Designing an antibody against YajC from Nitrosomonadales

How does an antibody grip a site that mixes greasy side chains, bare backbone and flexible charges? The target, preprotein translocase subunit YajC from Nitrosomonadales, presents short strands joined by a glycine-rich turn, flanking helices, and a tail of arginine, lysine and glutamate. Nonpolar surfaces must fit closely, and any polar group that gives up water needs a new partner in return.

Target sequence: MVLAAWLIVAILKRYRAHTDGSPPVEKSGNMVRCAVCGVHTPESEAVISGGQHYCCEAHFLQRKKE

Starting antibody Fv: VH: QVQLQESGPGLVKPSETLSLTCTVSGGSVSSPLSDNGWIRQPPGKGLEWIGSIDSDGDTYYNPSLKSRVTISVDTSKNQFSLKMNSMTAADTAVYYCARTAPKRIETIGAIILDALAYWGQGTLVTVSS VL: QSALTQPPSVSGAPGQRVAISCTGSSANSGAGLLVHWYQQLPRTAPKLLIYGNSYRPSGVPDRFSGSQSGTSASLVITGLQPEDEADYFCQSLDSSSDLYVFGTGTKVTVL

Predicted structure:
């Protein structure tokens, strides 16, 4: 249940970021590691704060609750 | 377009409490990807971060000021506020409210969250008897 | 408190190039220093000039550029103009404490 919900949220966020009028889709060779979960994600979908990368808004918001 | 405006007294007596309010217009005071904060600048000197409040209501204070600072949000008035106790002449400064905003990097698509995109015009607070 | 160190002042003649360093002691491993730059014209509030080390917001002239290497960042102004005479501050966020940190500030004087 929890894993499926996280996956669905991650998929929807990637879809929304891709369709929000972003620059032309480029072949992104750059992967960055999420500071919360350790998952590698395309740089184009990353959230950056304080020099750290996060794969999604939810993990950015969780960064202090660990 | 989000705009910030400081309000509060320009003169505070020594030992008393400073209370400043920042009114947010053109957007909500609370946004999941934005921090609201207070910065001060003594005349002729640099910028000193006082503290911030995030969208969850968590506060983060400069350790040198933490014992006498409180930052809060009033969503019904679309404002956030600064209270600083035990004011002294050393606290005379221009006080700014400021807010981060998501900044998309056009060439790669990533979003940067920790740049202070919005600033109030500043209000001079003088501590004098 | 972590500080970001800047030279107190730099100067140049119109048309020249000036550079302002911003040196931190708290670079994150593997992430590097991420700074933003602010221009403060006389008697005004600071304004975001460069974000994410090197990106210009809309409306900022391309004679302003930024870069980062190791624990240091740099703001460069080419083709210096009289209206560039201002104070310049770098800023970072310490991700371990969520404390915002400003640089010590640099006054740019146009000769």

Every complex described here is a computer model, and every binding outcome is a prediction drawn from such models, with nothing measured. The antibody's chains are VH and VL, each numbered sequentially from its first residue. Each trial mutates the working design, meaning the best design so far, and is compared with it. At the outset this is the starting Fv, which has no reliably modeled position on the target.

Trial 1. VL N28D and VL S96N are expected to make little difference. The first adds a negative charge to CDR-L1, and the second puts a larger polar group in CDR-L3. The antibody's placement remains uncertain, so there are no dependable contacts to compare. The starting Fv remains the working design.

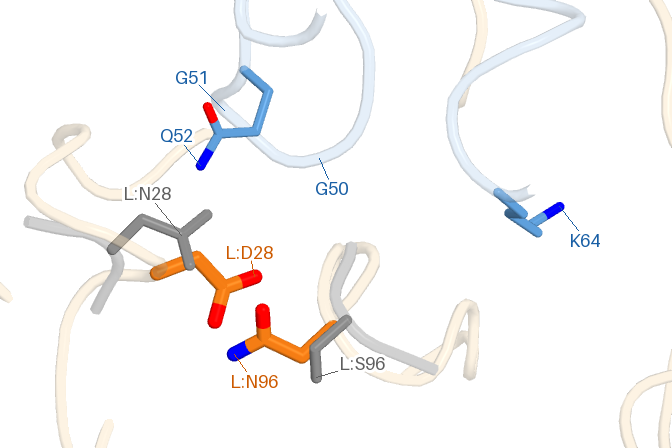
VL N28D and S96N with target Gly50, Gly51, Gln52 and Lys64; in the close-ups, old side chains are gray, new ones orange and target residues blue. Throughout, dashed lines are the polar contacts of just the one model drawn; some don't hold up in repeat predictions, and the text doesn't count them.

Trial 2. VH D114S with VL L34P is expected to hurt binding. CDR-H3 loses a carboxylate, while CDR-L1 trades leucine for proline, which restricts the backbone and cannot donate a hydrogen bond. Either could matter, but neither design docks convincingly and the cause stays open. Both mutations are dropped.

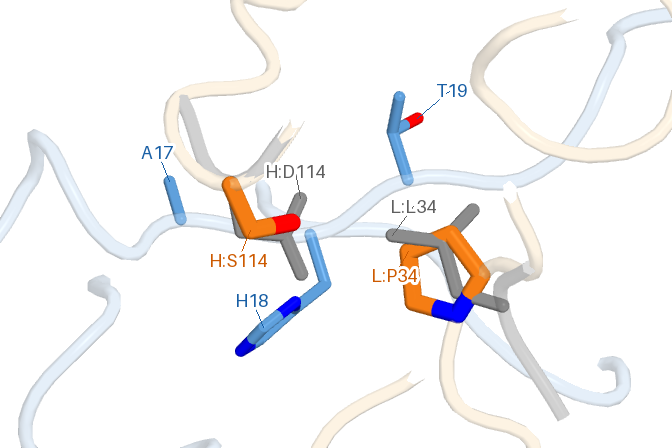
VH D114S and VL L34P with target Ala17, His18 and Thr19, the old binder laid onto the new pose.

Trial 3. The mutations are VH I108T and VH A110N, and the expectation is that they hurt. Both replace nonpolar CDR-H3 side chains with polar ones, which cost more to pull out of water. That is a possible reason, though no trustworthy binding geometry exists to check it against. Neither is kept.

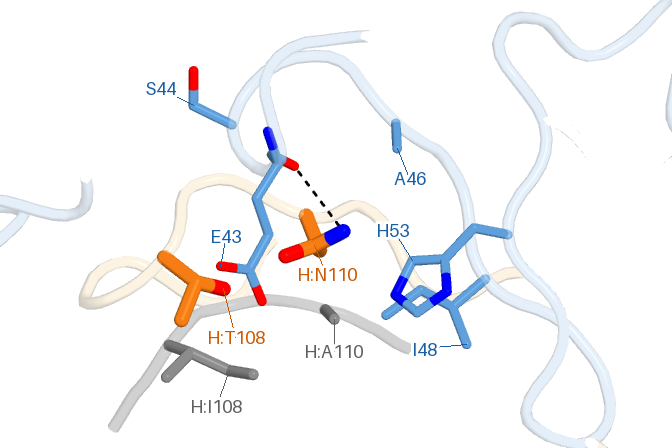
VH I108T and A110N with target Glu43, Ser44, Ala46, Ile48 and His53.

Trial 4. With VH L33P and VH D56A, predicted binding stays about level. Proline constrains CDR-H1, and alanine removes a charge from CDR-H2. The antibody still finds no settled position, so this says little about what either residue could do in a formed interface. The working design is unchanged.

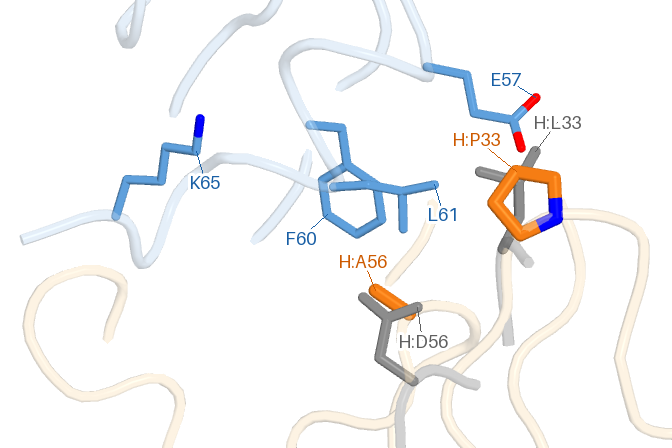
VH L33P and D56A with target Glu57, Phe60, Leu61 and Lys65.

Trial 5. Combining VH S30R, VH A110R and VL L34D is expected to hurt. Charges replace neutral residues in CDR-H1, CDR-H3 and CDR-L1, and charged groups are costly to bury without partners. The modeled complex is too uncertain to show whether that happens here. All three are discarded.

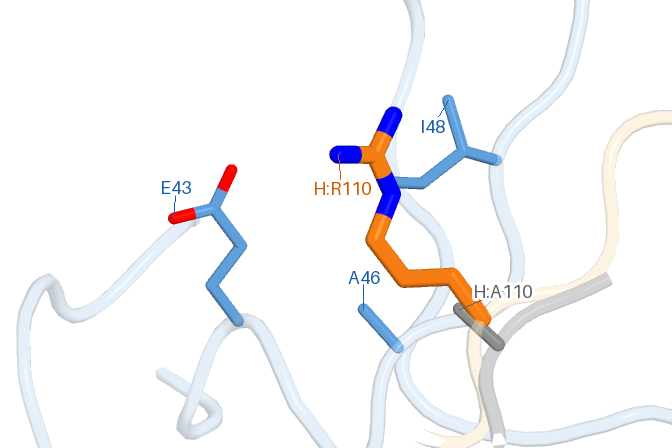
VH A110R with target Glu43, Ala46 and Ile48, the old binder laid onto the new pose.

Trial 6. VH I105V and VL L93Y should have no appreciable effect on predicted binding. One trims a methyl group from CDR-H3, and the other adds an aromatic ring to CDR-L3. Neither version of the antibody has contacts firm enough to interpret, and the starting Fv stays in place.

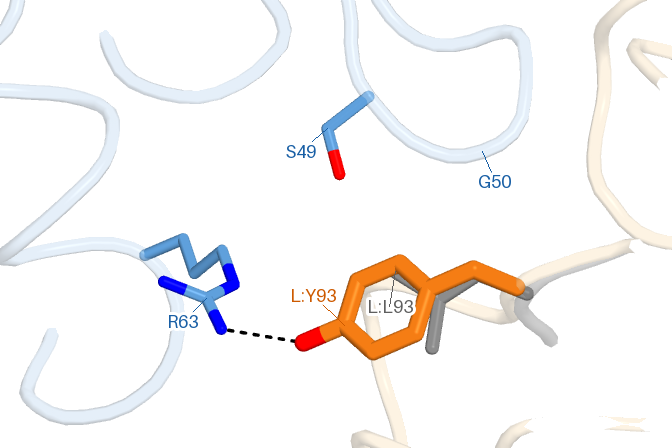
VL L93Y with target Ser49, Gly50 and Arg63.

Trial 7. VL S95P together with VL D98N is expected to help. The antibody now takes a credible position on the target. In CDR-L3, VL Pro95 rests against target Gly50 and Gln52 at the turn, while VL Asn98 grazes target Arg63 and Lys64. Proline may steady the loop and offer a compact surface to the turn. Removing a negative charge beside basic residues is harder to rationalize, and the two effects cannot be separated. Both mutations enter the working design.

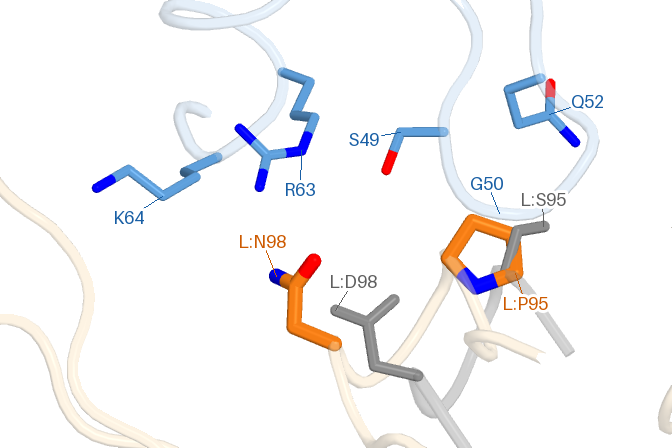
VL S95P and D98N with target Ser49, Gly50, Gln52, Arg63 and Lys64.

Trial 8. VH D58G, VH I112R and VL L93F are together expected to hurt. In the working design, VH Asp58 forms a salt bridge with target Lys64, VH Ile112 lies against target Ile48, and VL Leu93 meets target Ser49 and Gly50. The variant loses that well-defined placement. Glycine cannot make the salt bridge, arginine brings charge to a hydrocarbon contact, and phenylalanine may crowd the turn. Any of these could be responsible, and none is carried forward.

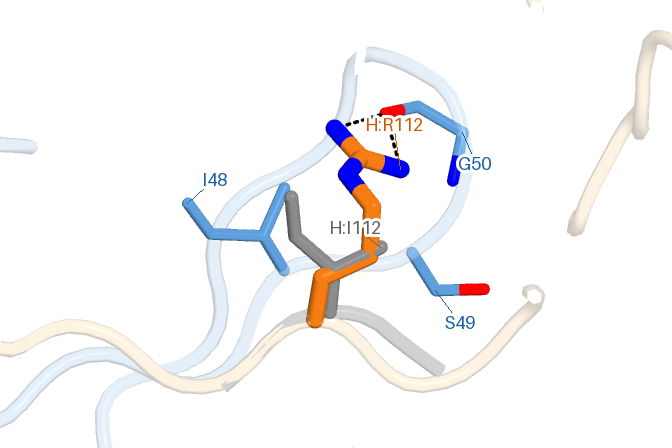
VH I112R with target Ile48, Ser49 and Gly50.

Trial 9. For VH Y60Q with VH I108L, the prediction is that they hurt badly. Beforehand, VH Tyr60 only brushes target Lys64 and VH Ile108 leans on target Glu43. Afterward, the antibody has no dependable position. Such modest contacts do not explain so large a loss. Perhaps the aromatic ring or the branching of isoleucine helps to shape its own loop. Both original residues stay.

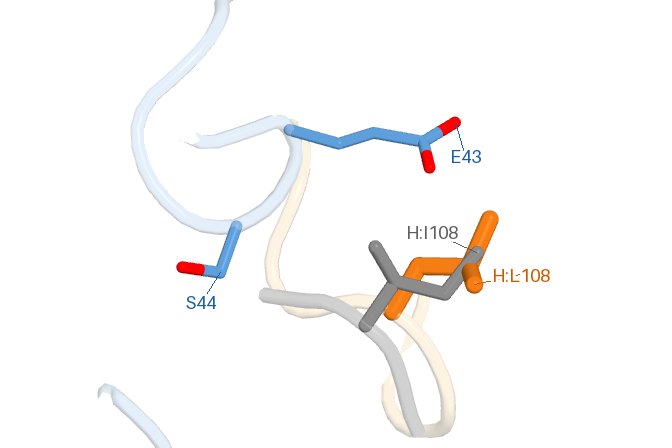
VH I108L with target Glu43 and Ser44.

Trial 10. VH I111H, VH I112W and VL P95T are expected to hurt severely. VH Ile111 had touched target Arg16 and made backbone hydrogen bonds with target Ala46 and Ile48, much as neighboring strands do in a sheet. VH Ile112 had covered target Ile48, and VL Pro95 had met the turn. No convincing complex survives. Isoleucine favors an extended backbone, so replacing both with rings may disturb the pairing, although losing the proline could also contribute. The set is rejected.

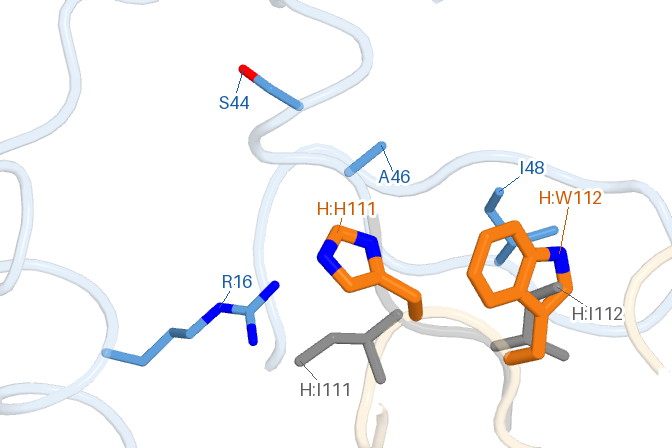
VH I111H and I112W with target Arg16, Ser44, Ala46 and Ile48, the variant laid onto the earlier design's pose.

Trial 11. VH L113V and VL L34S are expected to help. Like the leucine before it, VH Val113 contacts target Val47 and Phe60 and hydrogen bonds, backbone to backbone, with target Ile48. It also reaches target Ser49. Valine branches at its beta carbon, which suits a strand and may favor this pairing. In CDR-L1, VL Ser34 only skims target Gly51, where leucine sat more firmly, while VL Ala31 gains a contact with target Gln52. The benefit belongs to the pair, and both join the working design.

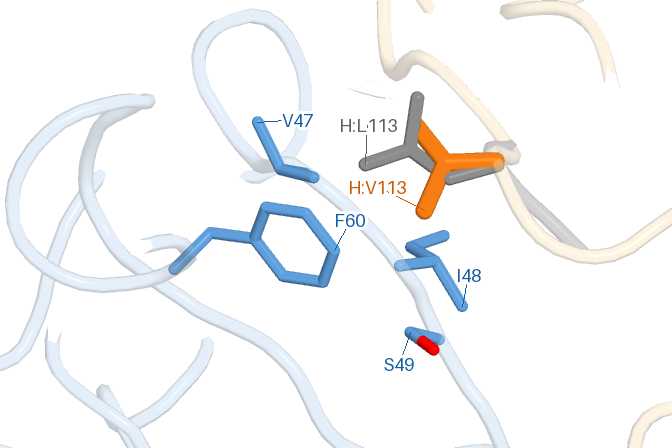
VH L113V with target Val47, Ile48, Ser49 and Phe60.

Trial 12. The combination of VL S34Y, VL L93V and VL P95R is expected to help. VL Tyr34 now lies against target Ile48, in place of serine's faint contact with target Gly51. VL Val93 keeps leucine's contact with target Gly50, and VL Arg95 retains target Gln52 but lets go of Gly50.

The antibody also shifts on the target. VH Asp54, Asp56 and Asp58 give up their salt bridges with target Lys64, while VH Asp35 gains one with target Arg63. VH Leu33 settles on target Val47, and VH Asp54 on target Leu61. Better coverage of nonpolar surface plausibly outweighs the lost charge pairs, though no single mutation can take the credit. All three are carried forward.

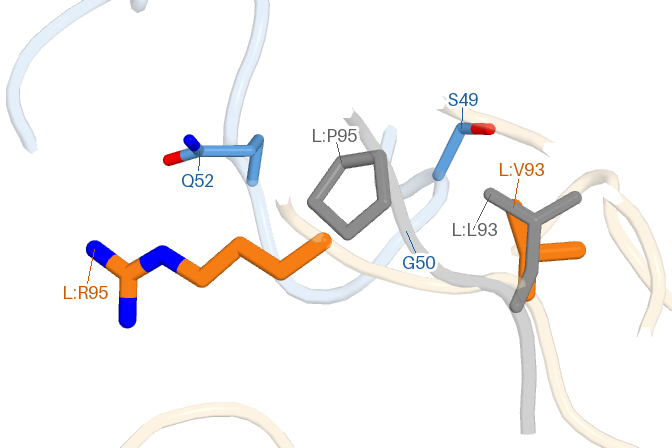
VL P95R and L93V with target Ser49, Gly50 and Gln52.

Trial 13. VH D56Y and VL G32T are expected neither to help nor to hurt. VH Tyr56 contacts target Leu61 just as aspartate did, and VL Thr32, like glycine, only glances off target Gly51. VH Pro32 picks up a contact with target Glu57. The larger side chains find no new partners of their own, which may be why little changes. Neither is adopted.

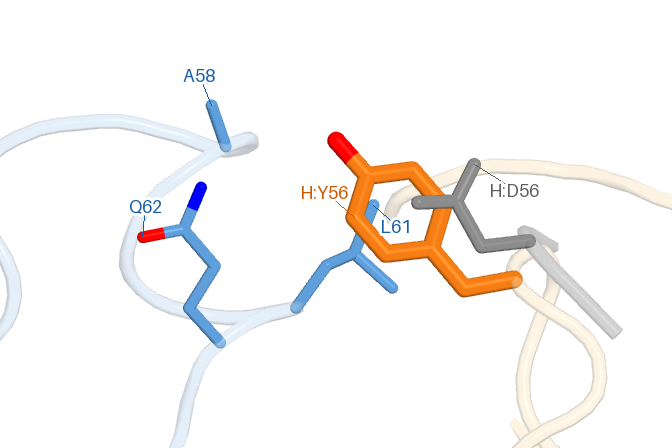
VH D56Y with target Ala58, Leu61 and Gln62.

Trial 14. VH D58Q, VH A110M and VL R95Q are expected to hurt a great deal. VH Gln58 meets target Lys65, whereas aspartate had grazed target Leu61, and VL Gln95 stays on target Gln52. VH Ala110 had fitted against target Ala46 and Ile48, but methionine contacts Glu43 and Ile48 instead. VH Val113 adds target Ser49, while VH Ile112 loses target Ile48.

The longer side chain at VH 110 may unsettle CDR-H3 along the strand. Asparagine and arginine there also appeared in variants predicted to bind less well, but always with other mutations, so this remains an inference. The working design stands.

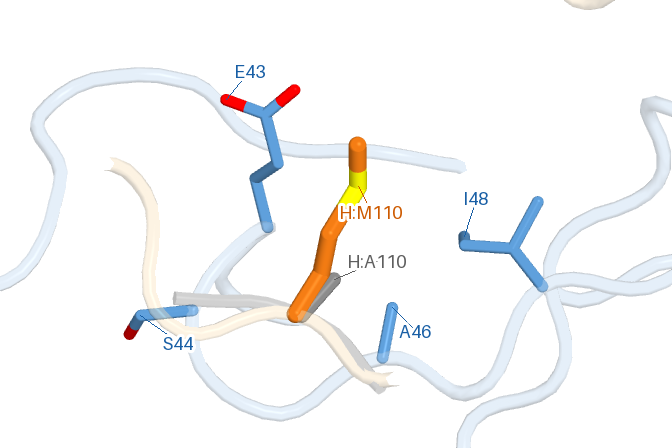
VH A110M with target Glu43, Ser44, Ala46 and Ile48.

Trial 15. Predicted binding is essentially unchanged by VH D35G and VH V113I. Isoleucine, also beta-branched, preserves the contacts with target Val47 and Phe60 and the backbone bond to Ile48, and adds Ser49. Glycine gives up the salt bridge with target Arg63. Elsewhere, VH Ser55 gains a hydrogen bond to target Glu57, VH Leu33 leaves target Phe60, and VL Ser97 releases target Glu66. Gains and losses may cancel, or the salt bridge may be worth little. The mutations are not kept.

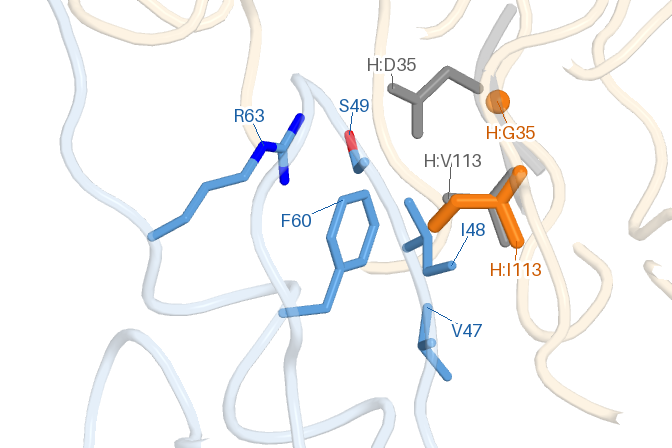
VH V113I and D35G with target Val47, Ile48, Ser49, Phe60 and Arg63.

Trial 16. VH D56N with VH G109H is expected to leave binding about where it is. VH Asn56 still touches target Leu61, so that contact does not seem to need a charge. VH His109 rests on target Lys27 and Ser44, where glycine only brushed Ser44. Meanwhile, target Glu66 loses its salt bridge with VH Lys66 and its backbone hydrogen bond with VL Ser97. This looks like an even exchange at the edges of the interface, and the working design is retained.

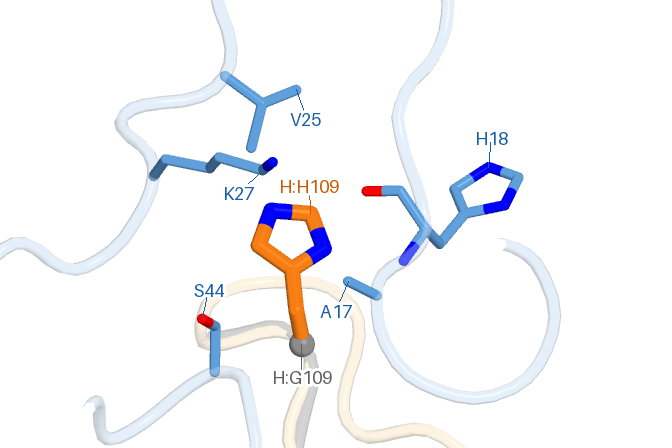
VH G109H with target Ala17, His18, Val25, Lys27 and Ser44, the old binder laid onto the new pose.

The best design overall comes from trial 12. It differs from the start by VH L113V and VL L34Y, L93V, S95R and D98N. It is predicted to bind far better than the starting Fv, although confidence in its modeled interface is only moderate.

Final antibody Fv: VH: QVQLQESGPGLVKPSETLSLTCTVSGGSVSSPLSDNGWIRQPPGKGLEWIGSIDSDGDTYYNPSLKSRVTISVDTSKNQFSLKMNSMTAADTAVYYCARTAPKRIETIGAIIVDALAYWGQGTLVTVSS VL: QSALTQPPSVSGAPGQRVAISCTGSSANSGAGLYVHWYQQLPRTAPKLLIYGNSYRPSGVPDRFSGSQSGTSASLVITGLQPEDEADYFCQSVDRSSNLYVFGTGTKVTVL

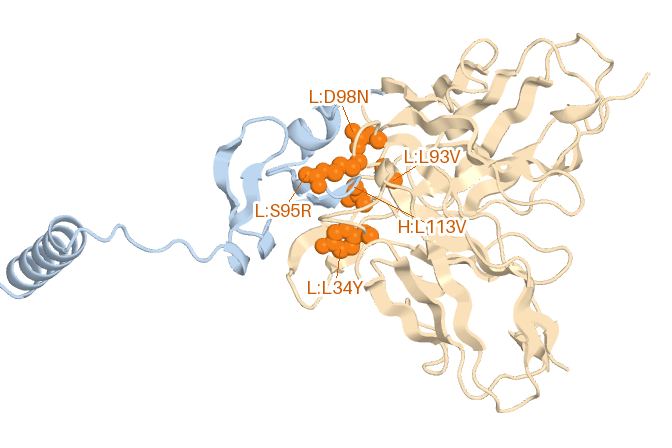
The whole final complex, with the target pale blue, the antibody pale orange and side chains that differ from the start shown as orange spheres.

The predictions favor a binder that lays CDR-H3 along target Ala46 to Ile48, with backbone hydrogen bonds from VH Ile111 and Val113. The preferred side chains are aliphatic: small alanine at VH 110, isoleucine at VH 108, 111 and 112, and valine or isoleucine at VH 113. VH Leu33 helps cover target Val47 and Phe60, and the ring of VL Tyr34 covers target Ile48. At the turn, the favored arrangement has VH Asp114 hydrogen bonding to target Ser49 and the backbone of Gly50, compact VL Val93 against Gly50, and VL Arg95 against Gln52.

Toward the target's tail, the model pairs VH Asp35 and Asp54 with Arg63, sets VH Tyr60 against Arg63 and Lys65, and has VL Asn98 hydrogen bond to the backbone of Lys64. Individual salt bridges here appear exchangeable, and VH 56 tolerates varied side chains. The predictions argue against bulky or charged replacements at VH 110 to 112, and for caution in changing VH Tyr60 or Ile108. Because every trial combines mutations, these preferences are firmer as a pattern than for any one residue.